Biochemist: The target is an SCP domain-containing protein: MASTGKFHHRVNKSYGENLYAGSDSDKAVKTWYNEKNKYDYSRPGFSSATGHFTQLVWKSSKKIGIGMASSSGMTYVVANFYPAGNYISQFEENVS

The starting binder is a nanobody: EVQLVESGGGLVQAGGSLRLSCVASGIITDDDLFAWYRQPPGNERDWVATILRIITLYADSVKGRFTVSRDNAKNTLYLQMNSLEPEDTATYYCWDFTNDIWGQGTLVTVSS

Where do they meet, numbering each chain sequentially?

Structural biologist: The binder's CDR1, CDR3 and framework face the target's helical residues D26, V29, K30, Y33 and N34. CDR2 reaches target L56 and the strand from K62 to M68. All structures and outcomes here are computed predictions, untested by experiment.

Biochemist: Is the mutation F97Y neutral for binding?

Structural biologist: No, it's predicted to be beneficial. This CDR3 ring still rests against target K30, Y33 and N34, and its new hydroxyl hydrogen-bonds to N34, the likely gain. This candidate becomes the parent, which further mutations build on.

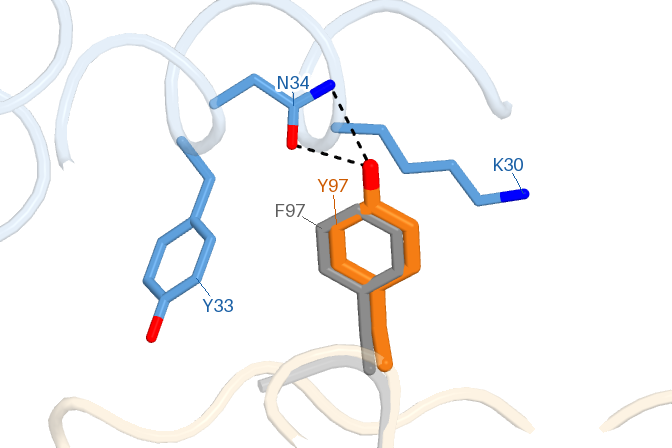
F97Y, old side chain gray and new orange, with target K30, Y33 and N34 in blue. Only one of the repeated predictions is pictured each time, with dashes for its possible hydrogen bonds; the description keeps to bonds found in a majority of the models.

Biochemist: Does the binder attach better after L33I?

Structural biologist: No, it's predicted to attach less well. This CDR1 residue still touches target V29 and Y33, but binder Y97 loses packing and T98 its hydrogen bond. Branching nearer the backbone may disturb those neighbors.

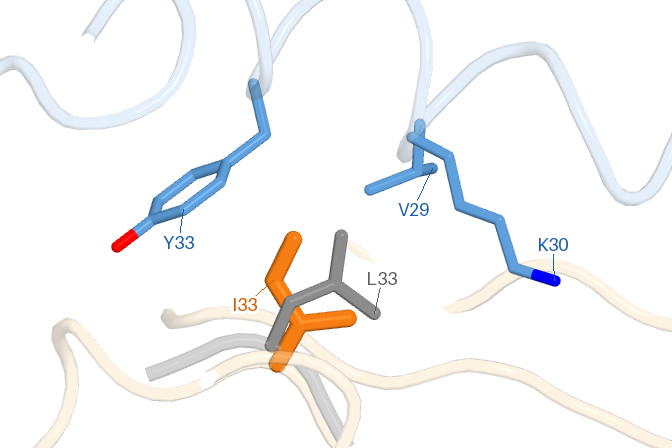
L33I with target V29, K30 and Y33.

Biochemist: Which way, if any, would T50G with I54K move binding?

Structural biologist: Sharply downward in the prediction, with no reliable pose. In the parent, these CDR2 residues cover target V29 and K62 through I64, respectively. Glycine removes a side chain and lysine risks repelling the target's lysines; either could be responsible.

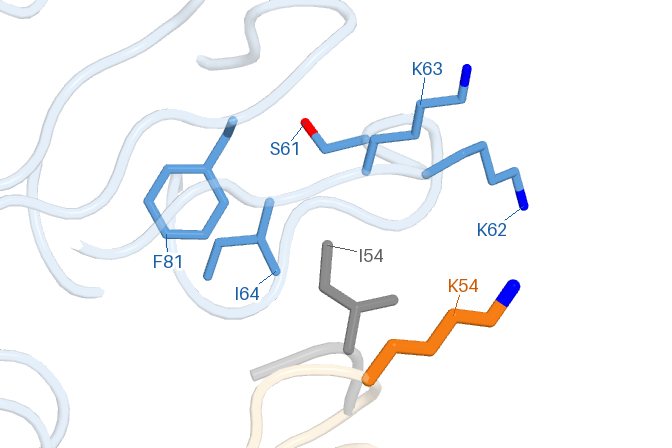
I54K overlaid on the parent's pose, with target K62, K63 and I64.

Biochemist: Rate I55V: helps, hurts, or neutral?

Structural biologist: It's predicted to help, and is carried forward. This CDR2 side chain keeps target I64 and trades L56 for F81. The smaller valine may fit that hydrophobic patch more comfortably.

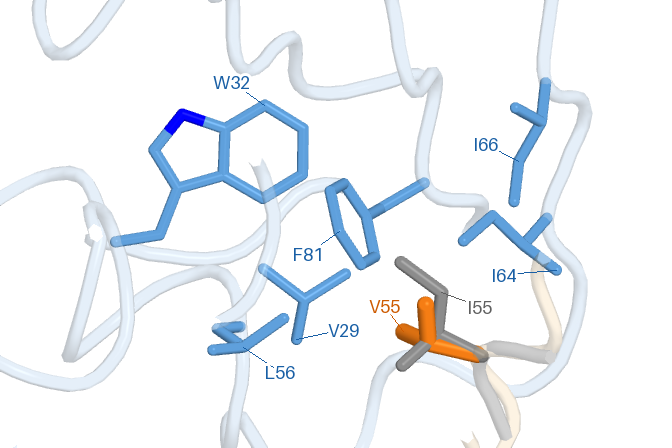
I55V with target L56, I64 and F81.

Biochemist: Will the target be bound less tightly after L52F with V55I?

Structural biologist: Yes, far less tightly, as modelled. In CDR2, phenylalanine adds target V29 and V57 to leucine's Y33 and L56, but binder D31 and T98 lose their hydrogen bonds to Y33. Crowding is plausible, though the restored isoleucine may share the blame.

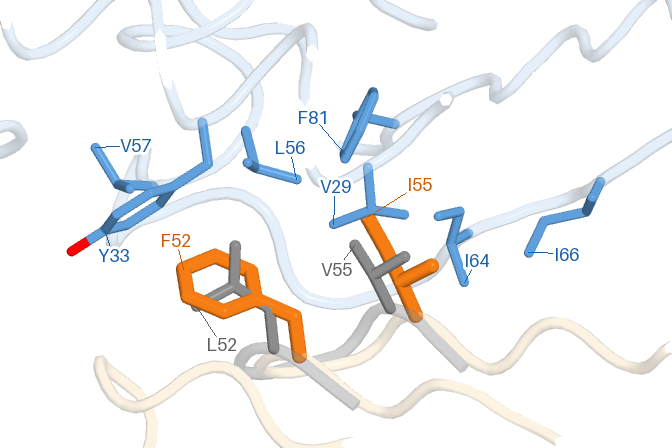
L52F and V55I with target V29, Y33, L56 and I64.

Biochemist: Is Y58F a neutral change?

Structural biologist: Yes, it's predicted to be neutral, so the parent stays. Either ring at this CDR2 position only grazes target M68.

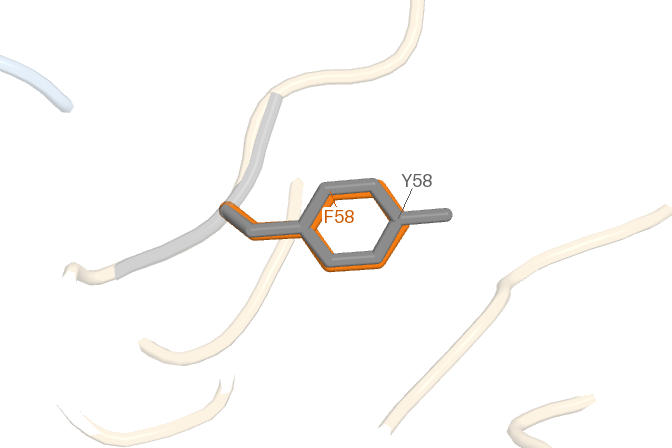
Y58F, with no target residue near enough to draw.

Biochemist: With V55 now in the parent, does L33I make it attach better?

Structural biologist: No, it's predicted to attach far less well. Isoleucine again keeps target V29 and Y33, but binder Y37 loses its hydrogen bond to target K30, and binder Y97 its contact with Y33. Again the cost seems indirect.

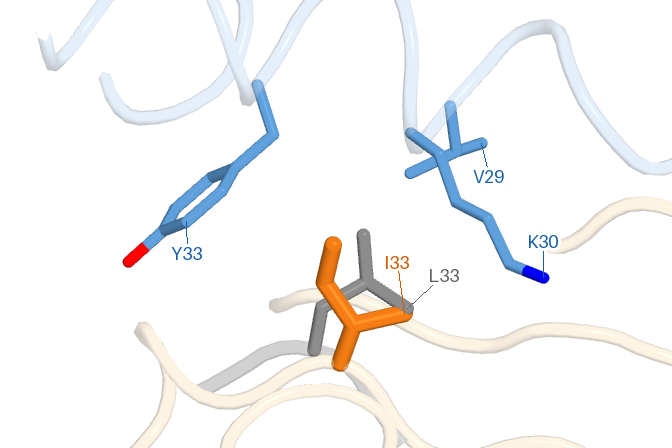
L33I beside target V29, K30 and Y33.

Biochemist: In what direction, if any, would R53S move binding?

Structural biologist: Downward, by prediction. The parent's CDR2 arginine hydrogen-bonds to the backbone of target W58 and S61. Serine, apparently too short for that, only brushes target L56.

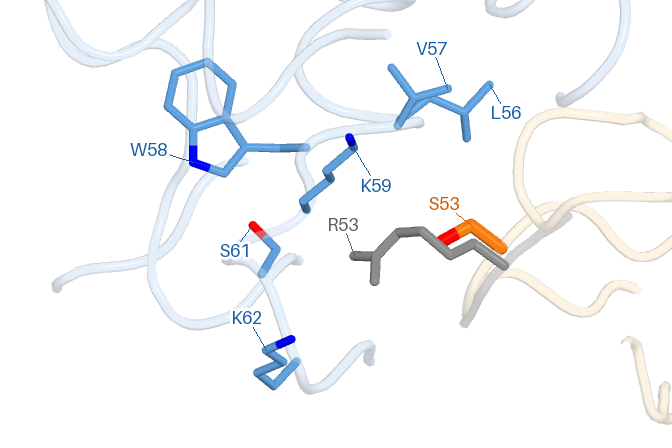
R53S with target L56, W58 and S61.

Biochemist: Does R53I help, hurt, or do neither?

Structural biologist: It's predicted to hurt badly, leaving no dependable pose. Isoleucine's side chain cannot donate arginine's hydrogen bonds, which probably contributes.

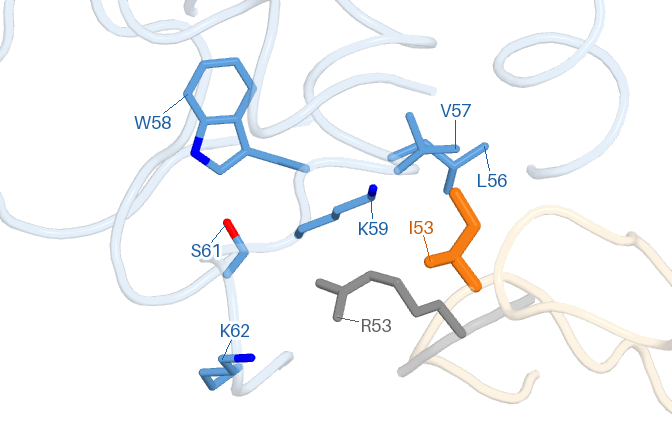
R53I overlaid on the parent's pose, with target W58 and S61.

Biochemist: Will the target be held less tightly after D31L with L33Y?

Structural biologist: Yes, the predicted hold is far weaker, and the placement uncertain. In the parent, both CDR1 residues engage target Y33. The larger tyrosine might crowd that helix, but its effect can't be separated from D31L's.

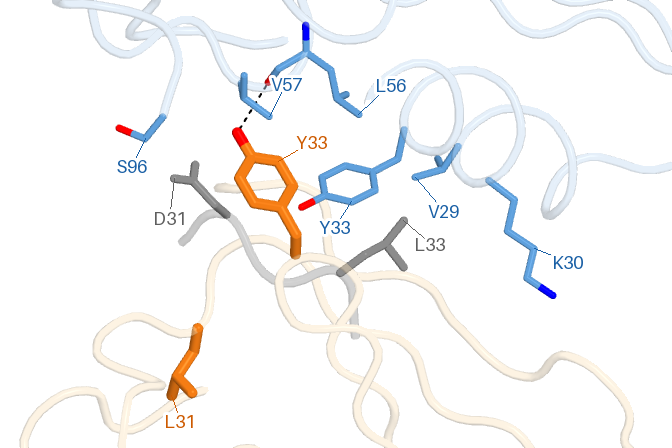
D31L and L33Y with target V29, Y33 and V57.

Biochemist: Is L52V with T56I neutral for binding?

Structural biologist: No, the pair is predicted to be beneficial and makes the new parent. Valine keeps target Y33 and L56, while binder residue 56 still just skims target I66. Binder L33 gains target K30, and binder R53 now bonds to the backbone of target V57 rather than W58 and S61. CDR2 may settle better, but neither mutation can be credited alone.

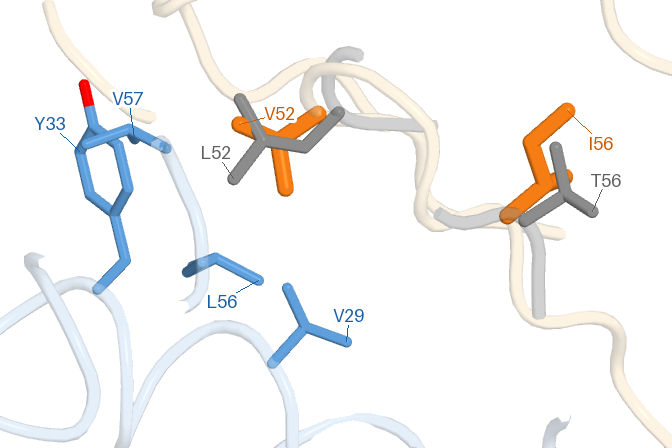
L52V and T56I with target Y33, L56 and V57.

Biochemist: Does the binder attach better after R53G?

Structural biologist: No, it's predicted to attach far less well. Arginine lies against target V57 and K59 and bonds to their backbone, whereas glycine makes no lasting contact. Those interactions seem to outweigh any repulsion from nearby target K62.

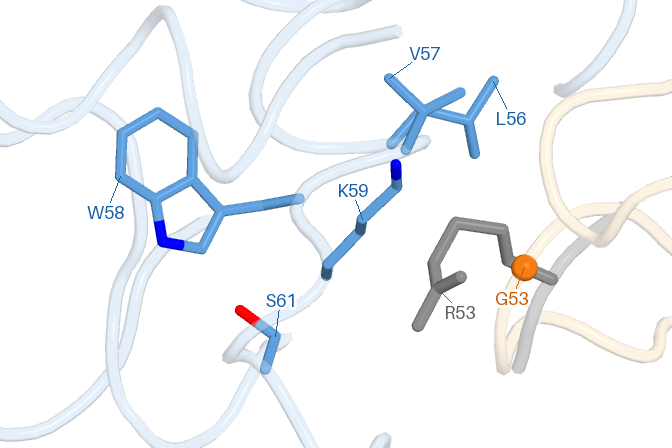
R53G with target V57 and K59.

Biochemist: Which way, if any, would V52T move binding?

Structural biologist: Steeply downward, as computed, without a trustworthy pose. Threonine resembles valine in shape, so the likely cost is burying a hydroxyl against target Y33 and L56.

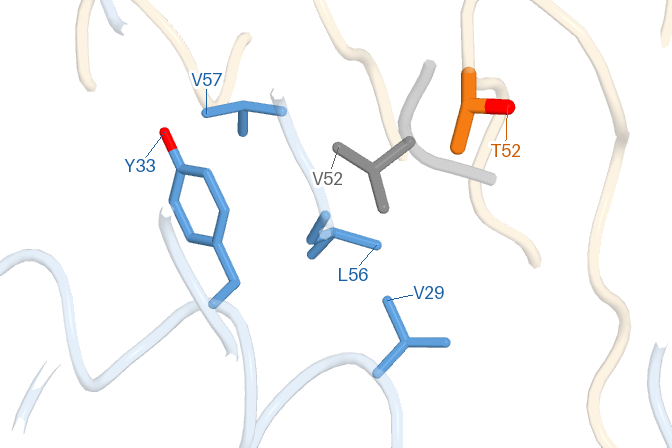
V52T with target Y33 and L56.

Biochemist: Rate D31T: helps, hurts, or neutral?

Structural biologist: Neutral, by prediction, so it isn't kept. The hydrogen bond to target Y33 uses this residue's backbone and survives. Added contact with target V57 brings no evident benefit.

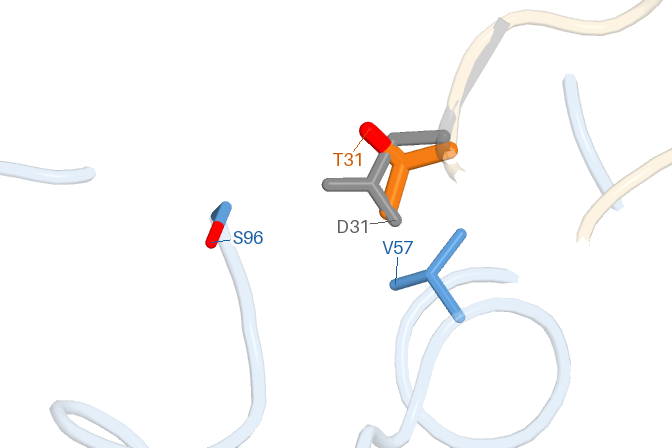
D31T with target V57 and S96.

Biochemist: Will the target be bound less tightly after D32L with T98D?

Structural biologist: No, about equally tightly in the prediction, so the parent stands. Binder residue 32 remains peripheral. In CDR3, aspartate keeps threonine's contacts with target Y33 and adds a salt bridge to target K36, but binder D31 loses its backbone hydrogen bond. Gains and losses may cancel.

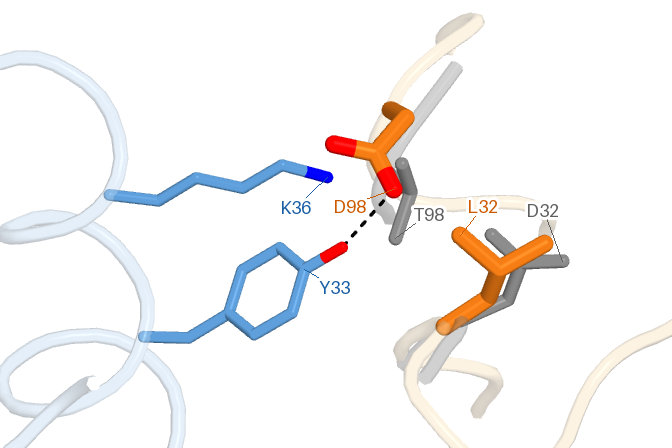
D32L and T98D with target Y33 and K36.

Biochemist: Is D31N with I56W neutral?

Structural biologist: No, it's predicted to be detrimental. Asparagine keeps the bond to target Y33, touches V57 and bonds to the backbone of S96. Tryptophan, like isoleucine, hardly reaches target I66. These contacts don't explain the decline.

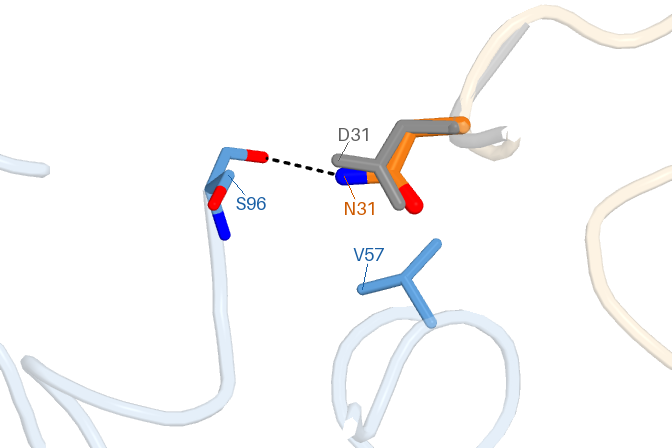
D31N with target V57 and S96.

Biochemist: Does the binder attach better after L33M?

Structural biologist: No, predicted binding is about as before, and leucine stays. Methionine covers the same target V29, K30 and Y33. Like leucine, it has no branch beside the backbone, perhaps why it fits where isoleucine doesn't.

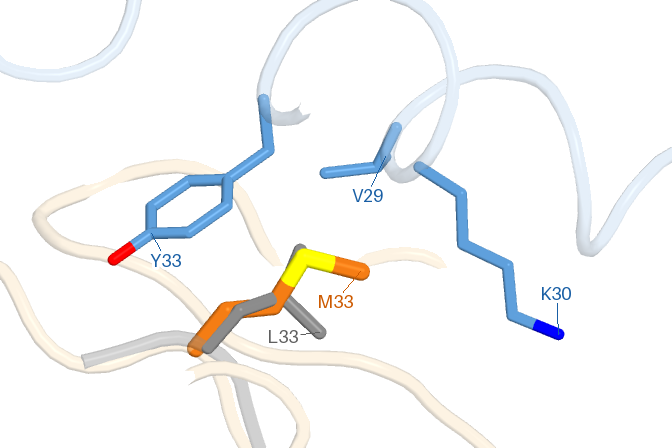
L33M with target V29, K30 and Y33.

Biochemist: In what direction, if any, would Y97M move binding?

Structural biologist: Predicted binding stays about level, and the parent is unchanged. Methionine keeps target K30 but loses Y33 and N34, hydrogen bond included. The contacts don't explain this tolerance, but that bond appears dispensable.

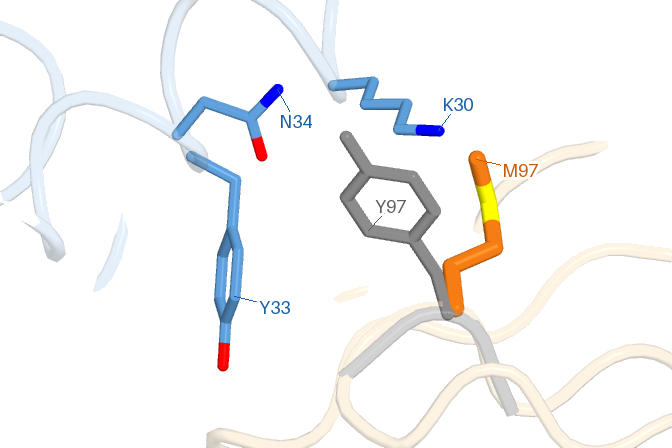
Y97M with target K30, Y33 and N34.

Biochemist: Which candidate is best overall?

Structural biologist: The one carrying L52V, I55V, T56I and F97Y, with a confidently modelled interface and far better predicted binding than the start: EVQLVESGGGLVQAGGSLRLSCVASGIITDDDLFAWYRQPPGNERDWVATIVRIVILYADSVKGRFTVSRDNAKNTLYLQMNSLEPEDTATYYCWDYTNDIWGQGTLVTVSS

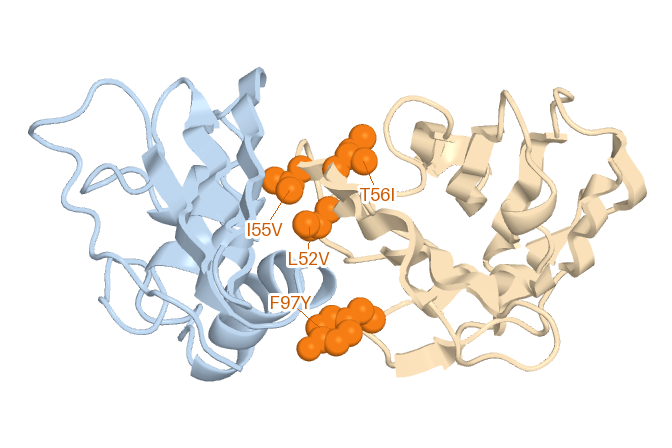
The final complex, target pale blue and binder pale orange, with the mutated side chains as orange spheres.

Biochemist: So what does this target want from a binder?

Structural biologist: The predictions favor compact hydrophobic side chains in CDR2: V52 against target Y33 and L56, and V55 against target L56, I64 and F81. Binder I54 and L57 line the target's strand. At binder position 53 they favor arginine, long enough to hydrogen-bond to the target's backbone.

Against the helix, they favor leucine or methionine at binder position 33, and tyrosine or methionine at 97. Binder W47 and W95 add packing there, while Y37, T98 and the backbone of D31 supply hydrogen bonds.

They disfavor isoleucine at binder position 33, polar threonine at 52, and serine, isoleucine or glycine at 53. Aromatic rings at 33 or 52, glycine at 50, lysine at 54 and tryptophan at 56 also look risky, though that evidence comes only from paired mutations.